Nanobody design against a Bacteroides HNH endonuclease motif protein

The starting design is a nanobody (VHH) modelled with all three CDRs and a little of its framework against the target, an HNH endonuclease signature motif containing protein from Bacteroides (possibly just one domain of it). All structures and binding outcomes here are computed predictions, not measurements. Residues are numbered sequentially along each chain, not by an antibody scheme.

Target: MPVLILFCLKKFYRTAIIIFSKATLVQDGLRKDASGEYIHRDAYGKAEHPWGWEVDHIKPISEGGTNKLSNLRPLNIPANRGRNN

Starting design: EVQLVESGGGTVQPGGSLRLSCEVSGTSFTIRNMGWDRQAPGKQRELVATIASNGYALYADSVKGRFAISRDKDKNTVYLEMNNLKPEDTAVYYCDVIYRDLRTGRTADSWGQGTQVTVSS

Here is the predicted structure of the unmutated complex.
């Protein structure tokens, strides 16, 4: 793998870890999101994992929200998507 | 609402074993996660073990290798097998459940009344 591609992957991973750390700590690797669901550090983007999570905008971009860290939170994928149905 | 009934606590000597059970009942919910917390006198409540719907389990470092969590999906029941018990395991153990309330679509959690586990020499 080219060194530049590996460096970019490490940068994306660091950003996800920072966002994950905004959720309430339960124990190492496990947190509760704003809805009260568990999320796990190693389950980023894993929609079929019960503790899978994704990045959510607190204020939607369409309503004037930004991509700044202060407007980002981790949310459990299965519960968030099930809620909208 | 959901109701939780814990059982299986008691007094054992160091090195002994116990099996805790918790049955979750009620209407209009789906279970998202089941687990066990404990609280010893003068200490904060801590997560002991938790198990996801797909069977993935996490344990507190202090109980790894000695405790095993499992669930019976047909009965909405979670178990904690506790082996090689130590005096520091003495605590009230609480079943906890994270569930989706189907009437509101919201996530909620509930704890049982607790069951005493005492490990004495």
């Amino acid at each position: 793998m080219p060194v530049l591609i590996l460096f970019c992957l490490k940068k994306f991973y660091r950003t996800a870890i920072i966002i994950f750390s905004k959720a309430t700590l339960v124990q190492d690797g496990l947190r509760k999101d704003a809805s009260g669901e568990y999320i796990h550090r190693d389950a980023y983007g894993k929609a079929e994992h019960p503790w899978g999570w994704e990045v959510d905008h607190i204020k939607p971009i369409s309503e004037g929200g930004t991509n700044k860290l202060s407007n980002l939170r981790p949310l459990n994928i299965p519960a968030n998507r099930g809620r909208n149905n | 609402e959901v109701q939780l009934v814990e059982s299986g606590g008691g007094t054992v000597q160091p090195g002994g074993s116990l099996r805790l059970s918790c049955e979750v009942s009620g209407t209009s919910f789906t279970i998202r996660n089941m687990g066990w917390d404990r609280q010893a006198p003068g200490k904060q409540r801590e997560l002991v073990a938790t198990i996801a719907s797909n069977g993935y389990a996490l344990y507190a470092d202090s109980v790894k290798g000695r405790f095993a969590i499992s669930r019976d999906k047909d009965k909405n029941t979670v178990y904690l097998e506790m082996n090689n018990l130590k005096p520091e395991d003495t605590a009230v153990y609480y079943c906890d459940v994270i569930y989706r309330d189907l009437r509101t679509g919201r996530t909620a959690d509930s704890w049982g009344q607790g069951t005493q586990v005492t490990v004495s020499s």

In CDR1, the binder's Arg32 forms a salt bridge with target Glu37 and a hydrogen bond to target Asn76, while its Asn33 rests on target Tyr38 and hydrogen bonds to target Trp51. CDR2 gathers around that tryptophan with Thr50, Ala52, Tyr56 and Leu58, and framework Leu47 lies against target Val26 and Gln27. From CDR3, Ile98 meets target Tyr38, Arg100 reaches target Gly82, Thr107 hydrogen bonds to target Glu37, and Asp109 pairs with target Lys32.

Mutant 1. S53P leaves predicted affinity about the same. Neither serine nor proline makes a steady target contact from this CDR2 position, and the loop seems to tolerate the more restricted backbone of proline. The starting design remains the best design so far.

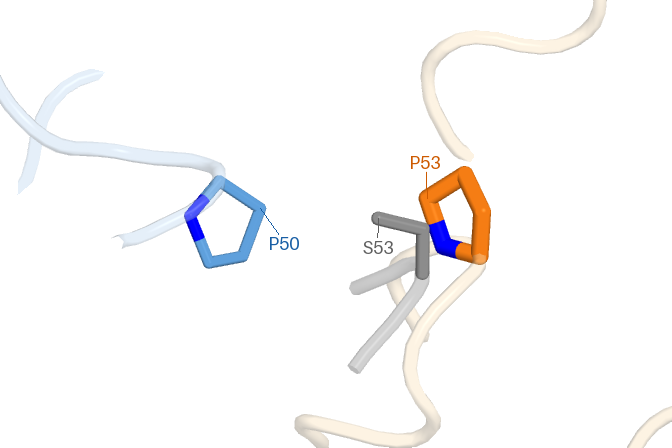
S53P near target Pro50, with the old side chain in gray, the new one in orange and the target in blue. Only one of the repeated predictions is pictured each time, with dashes for its possible hydrogen bonds; only those that persist from model to model count as bonds in the text.

Mutant 2. With L58R, predicted affinity decreases. Leu58 in CDR2 lies against target Trp51. Arginine keeps that contact and also reaches target His40, to which it hydrogen bonds. The added bond is not enough, perhaps because a charged group is costly to strip of water at this partly nonpolar patch. The swap is dropped.

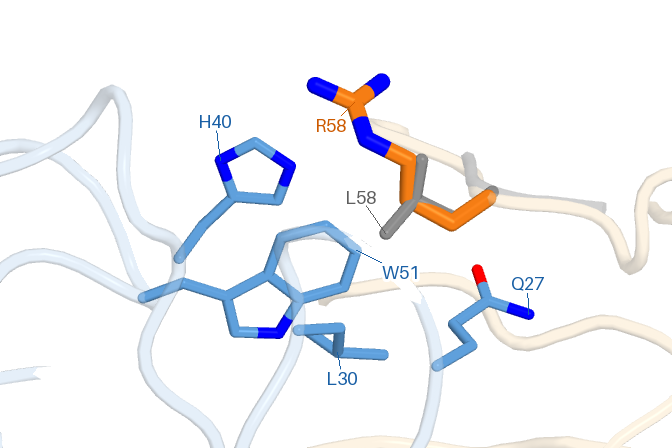
L58R with target Gln27, Leu30, His40 and Trp51.

Mutant 3. Y59D makes no real difference to predicted affinity. Tyr59 in CDR2 has a backbone hydrogen bond to target Gln27, whereas aspartate only grazes that residue. Neither the ring nor this bond appears essential, and the tyrosine stays.

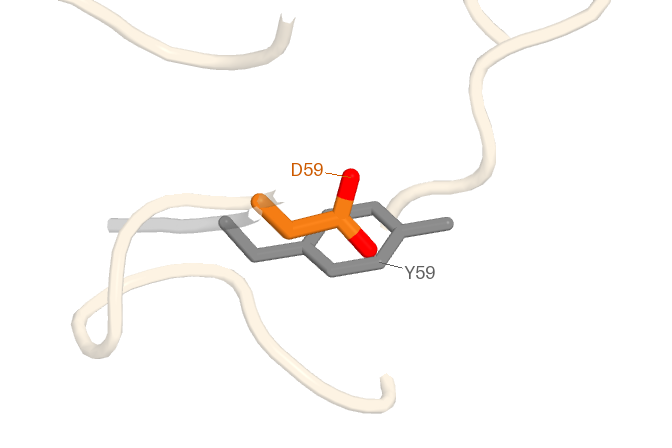
Y59D, with no target residue close enough to be drawn.

Mutant 4. The D96I mutant is neither a better nor a poorer predicted binder. Asp96, at the base of CDR3, only brushes target Tyr38, and isoleucine has no consistent contact. There is little to lose here, and the nonpolar side chain finds nothing to replace it.

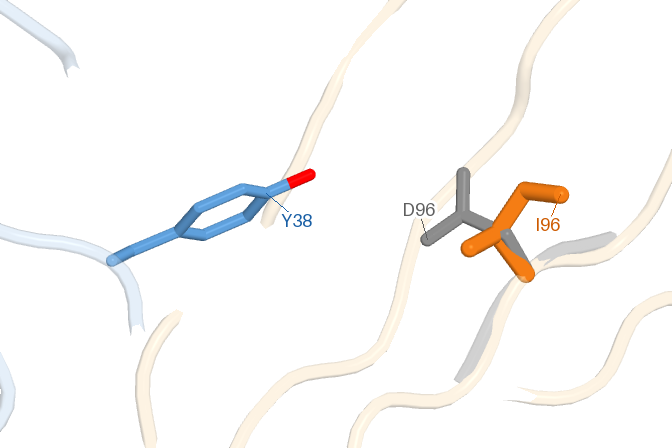
D96I beside target Tyr38.

Mutant 5. Predicted affinity also holds level with D96E. Glutamate is one methylene longer than aspartate, enough to turn a glancing contact into a hydrogen bond with target Tyr38 and a salt bridge with target Lys32. These may do no more than repay the loss of water and flexibility, particularly as the binder's Asp109 already pairs with that lysine. The swap is not kept.

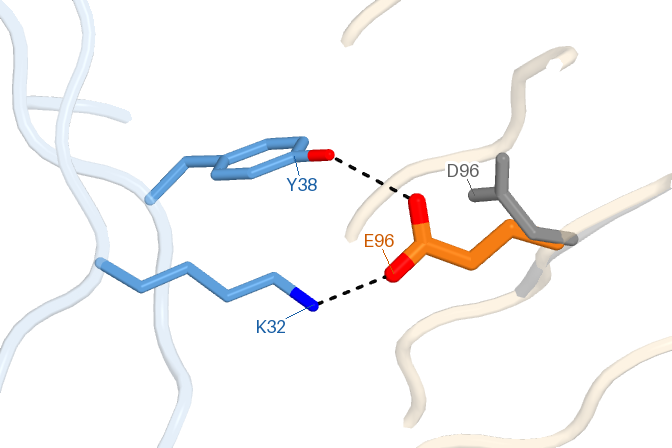
D96E with target Lys32 and Tyr38.

Mutant 6. R32W gives a much poorer predicted binder. Arg32 in CDR1 lies along target Glu37, pairs with its charge and hydrogen bonds to target Asn76. With tryptophan, the complex cannot be placed reliably, so there are no new contacts to read. A rigid, neutral ring cannot form the salt bridge, which is a likely cause, though its bulk may matter too. Arginine stays.

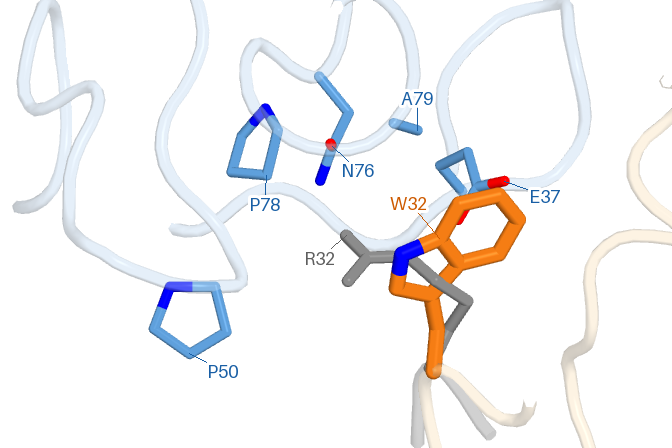
R32W with target Glu37, Pro50, Asn76, Pro78 and Ala79.

Mutant 7. D96G has no clear effect on predicted affinity. Removing this CDR3 side chain gives up only the faint contact with target Tyr38. Aspartate, isoleucine, glutamate and glycine all fare alike, which suggests that position 96 contributes little. The starting design is still the best design so far.

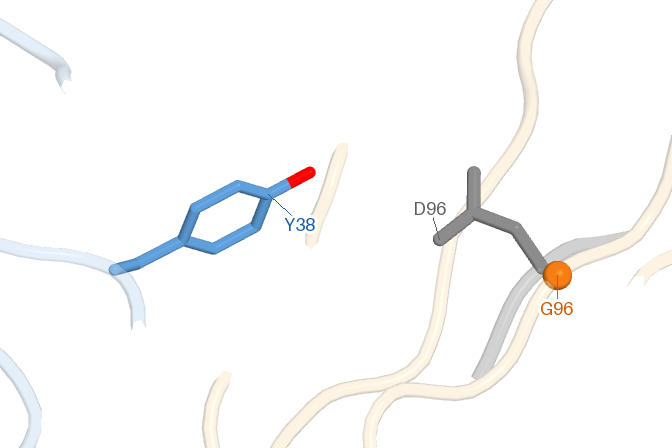
D96G beside target Tyr38.

Mutant 8. A52W sharply decreases predicted affinity. The methyl group of Ala52 in CDR2 sits against target Pro50 and Trp51, and the tryptophan mutant has no dependable binding arrangement. The probable reason is space, since a large ring where alanine fits closely would hold the two surfaces apart. Alanine is retained.

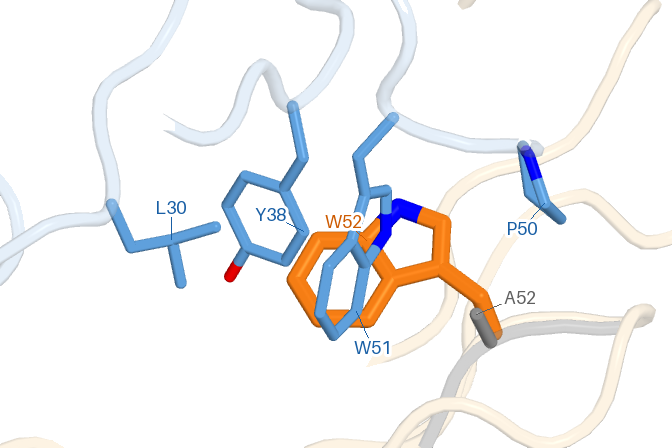
A52W laid onto the earlier design's pose, with target Leu30, Tyr38, Pro50 and Trp51.

Mutant 9. The T107R mutant is a poorer predicted binder. Thr107 in CDR3 rests on target Gly36 and Glu37 and hydrogen bonds to the glutamate. Arginine makes a salt bridge with Glu37 and extends to target Ala79, bonding to its backbone, but leaves Gly36. Meanwhile the binder's Arg32 loses its hydrogen bond to target Asn76. A second arginine at the same glutamate may disturb the first, so that an attractive new pairing comes at a net cost. Threonine stays.

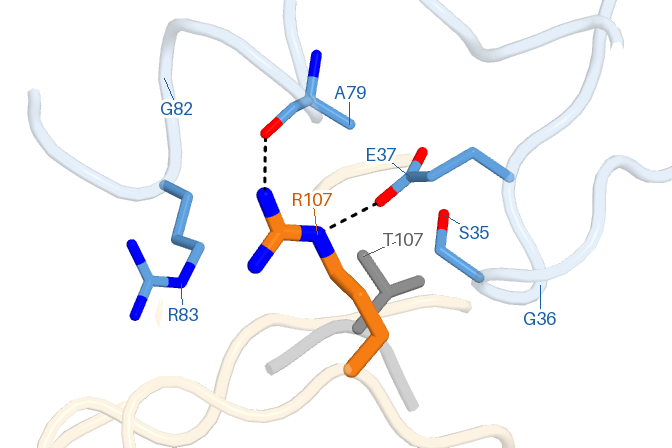
T107R with target Ser35, Gly36, Glu37, Ala79, Gly82 and Arg83.

Mutant 10. Predicted affinity decreases with T50S. Thr50 in CDR2 fits against the rings of target Tyr38 and Trp51, while serine hardly reaches either. Both side chains have a hydroxyl, so the loss points to threonine's methyl group, which probably fills a small nonpolar gap. The swap is not kept.

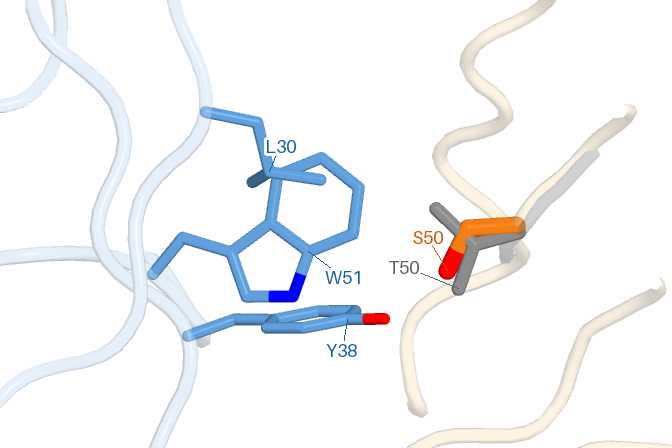
T50S with target Leu30, Tyr38 and Trp51.

Mutant 11. G105F leaves predicted affinity essentially unchanged. Gly105 in CDR3 just skims target Arg83, and phenylalanine makes no lasting contact. A large nonpolar ring generally needs a surface to lie against, and this one seems to find none on the target.

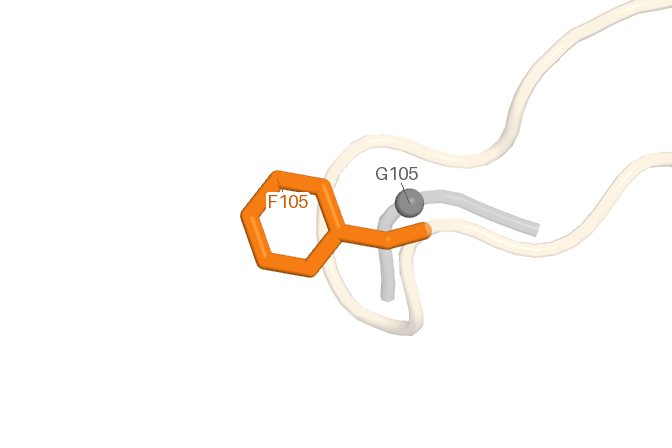
G105F, with no target residue near enough to be drawn.

Mutant 12. R100W is about as good a predicted binder as the best design so far. Arg100 in CDR3 touches target Gly82 and hydrogen bonds to its backbone, while tryptophan has no steady hold on the target. Those contacts therefore appear dispensable, unlike the ones made by the binder's Arg32. With nothing gained, arginine stays.

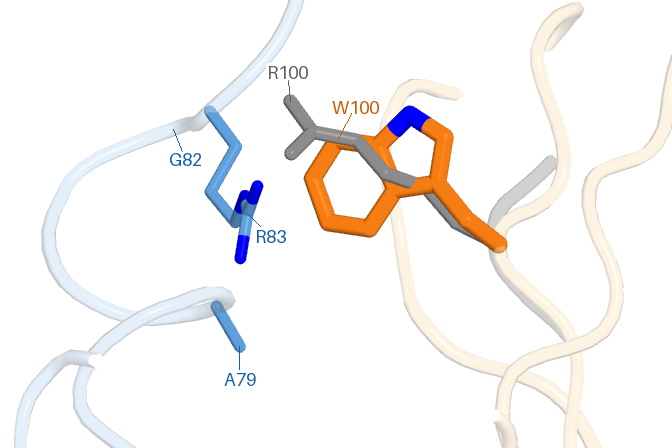
R100W near target Ala79, Gly82 and Arg83.

Mutant 13. With Y99F, predicted affinity stays level. The swap removes a hydroxyl from a CDR3 ring that does not steadily engage the target in either form, so it has little to act on. The starting design is unchanged.

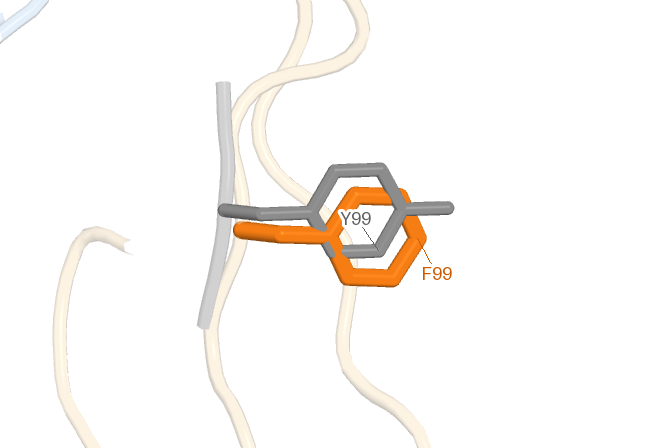
Y99F, with no target residue within drawing range.

Mutant 14. N54I increases predicted affinity. Asn54 in CDR2 lies against target Pro50, yet isoleucine shows no steady target contact in this mutant, so the contacts do not explain the gain. A nonpolar side chain might suit the neighbourhood of a proline, or might influence the shape of the loop, but both ideas are conjecture. This mutant becomes the best design so far.

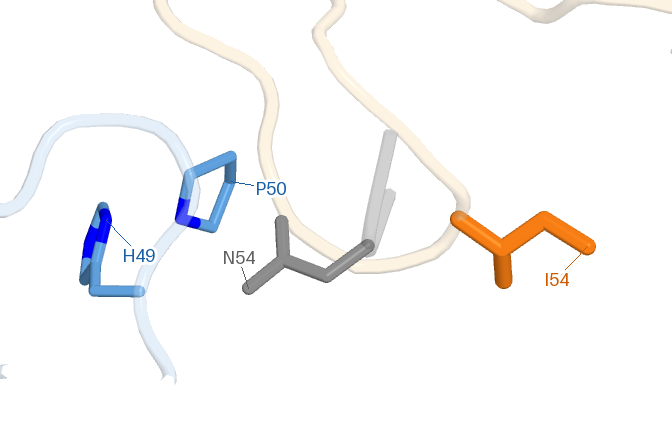
N54I near target His49 and Pro50.

Mutant 15. L58F, added to N54I, gives a better predicted binder. In the N54I design, Leu58 touches target Gln27, Leu30 and Trp51. Phenylalanine keeps these contacts and extends to target His40. Arginine also reached His40 and fared worse, albeit without N54I, so the benefit probably comes from covering the patch with a flat, uncharged ring. Nearby, the backbone hydrogen bond to target Gln27 passes from the binder's Tyr59 to its Leu47, and binder Asp61 comes close to the like charge of target Asp28. N54I/L58F is now the best design so far.

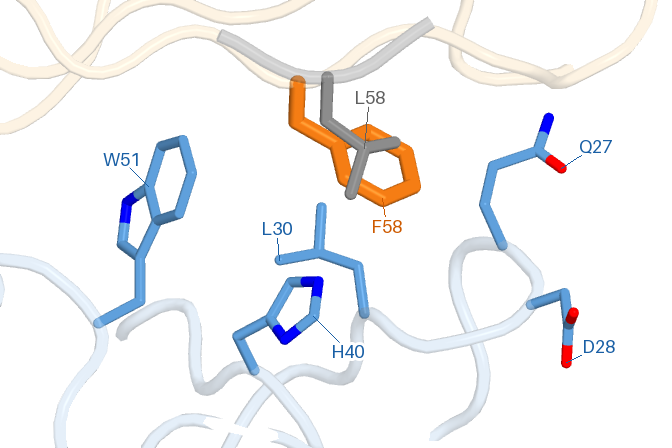
L58F with target Gln27, Asp28, Leu30, His40 and Trp51.

Mutant 16. A108S causes no appreciable shift in predicted affinity. Neither alanine nor serine at this CDR3 position has a regular target contact, so the added hydroxyl apparently finds no partner. The swap is not carried forward.

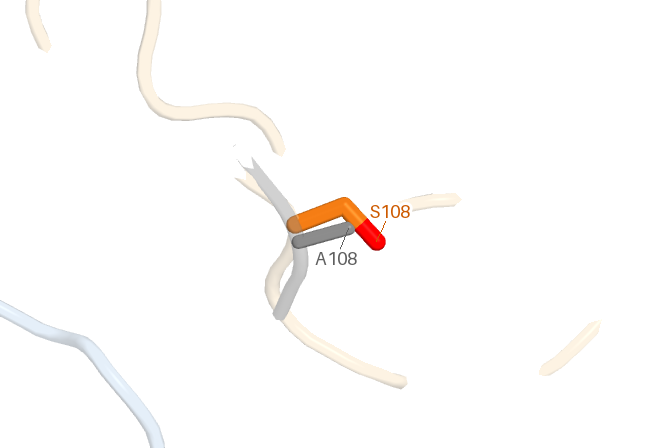
A108S, with no target residue close enough to be shown.

Mutant 17. Predicted affinity decreases steeply with N33F. Asn33 in CDR1 rests on target Tyr38 and hydrogen bonds to target Trp51. Phenylalanine touches both rings but cannot make that bond, and the binder's Ala52 loses its contact with Trp51. Binder Asp61 also moves away from target Asp28, but easing that repulsion does not rescue the mutant. The ring probably crowds the centre of the interface as well as removing a polar anchor. Asparagine stays.

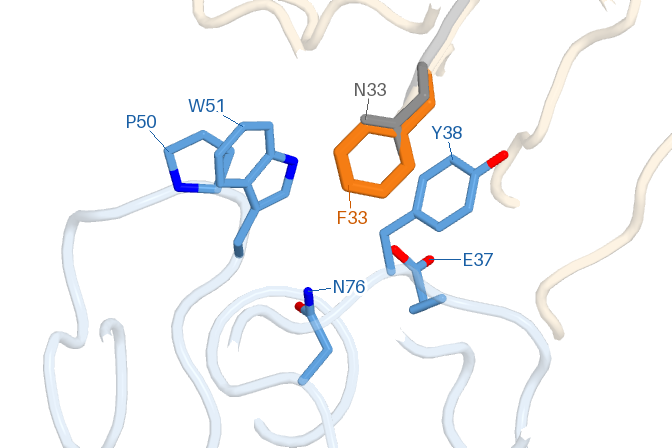
N33F with target Glu37, Tyr38, Pro50, Trp51 and Asn76.

The best design overall is N54I/L58F, a better predicted binder than the start, with an interface modelled at moderate confidence. In this final model, Ile54 does lie against target Pro50, as does the binder's Tyr56.

Final design: EVQLVESGGGTVQPGGSLRLSCEVSGTSFTIRNMGWDRQAPGKQRELVATIASIGYAFYADSVKGRFAISRDKDKNTVYLEMNNLKPEDTAVYYCDVIYRDLRTGRTADSWGQGTQVTVSS

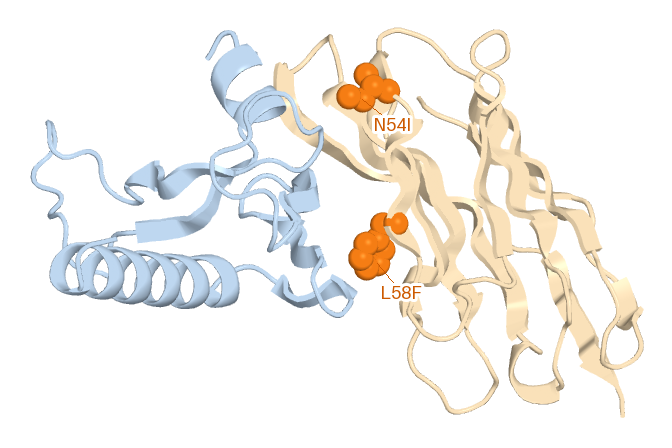
The whole final complex, with the target in pale blue, the binder in pale orange and the side chains changed by N54I/L58F as orange spheres.

The predictions favor a binder that fits closely around target Tyr38, Pro50 and Trp51. That means a compact hydrogen bonding side chain such as asparagine at binder position 33, threonine with its methyl group at 50, and a small residue such as alanine at 52. Beside this core, they favor phenylalanine at 58 to cover target Gln27, Leu30, His40 and Trp51, and isoleucine at 54, though the reason for the latter is uncertain. Target Glu37 is best served by arginine at binder position 32, which also reaches target Asn76, with threonine at 107. The binder's Leu47, Tyr56, Ile98 and Asp109 contact the target too, but are untested.

The swaps to avoid are large rings at binder positions 32, 33 and 52, a trim to serine at 50, and arginine at 58 or 107. Positions 53, 59, 96, 99, 100, 105 and 108 tolerate the swaps tried without benefit. Extra salt bridges and hydrogen bonds do not by themselves increase predicted affinity here, and the predictions favor preserving the close central fit while extending nonpolar contact at its edge.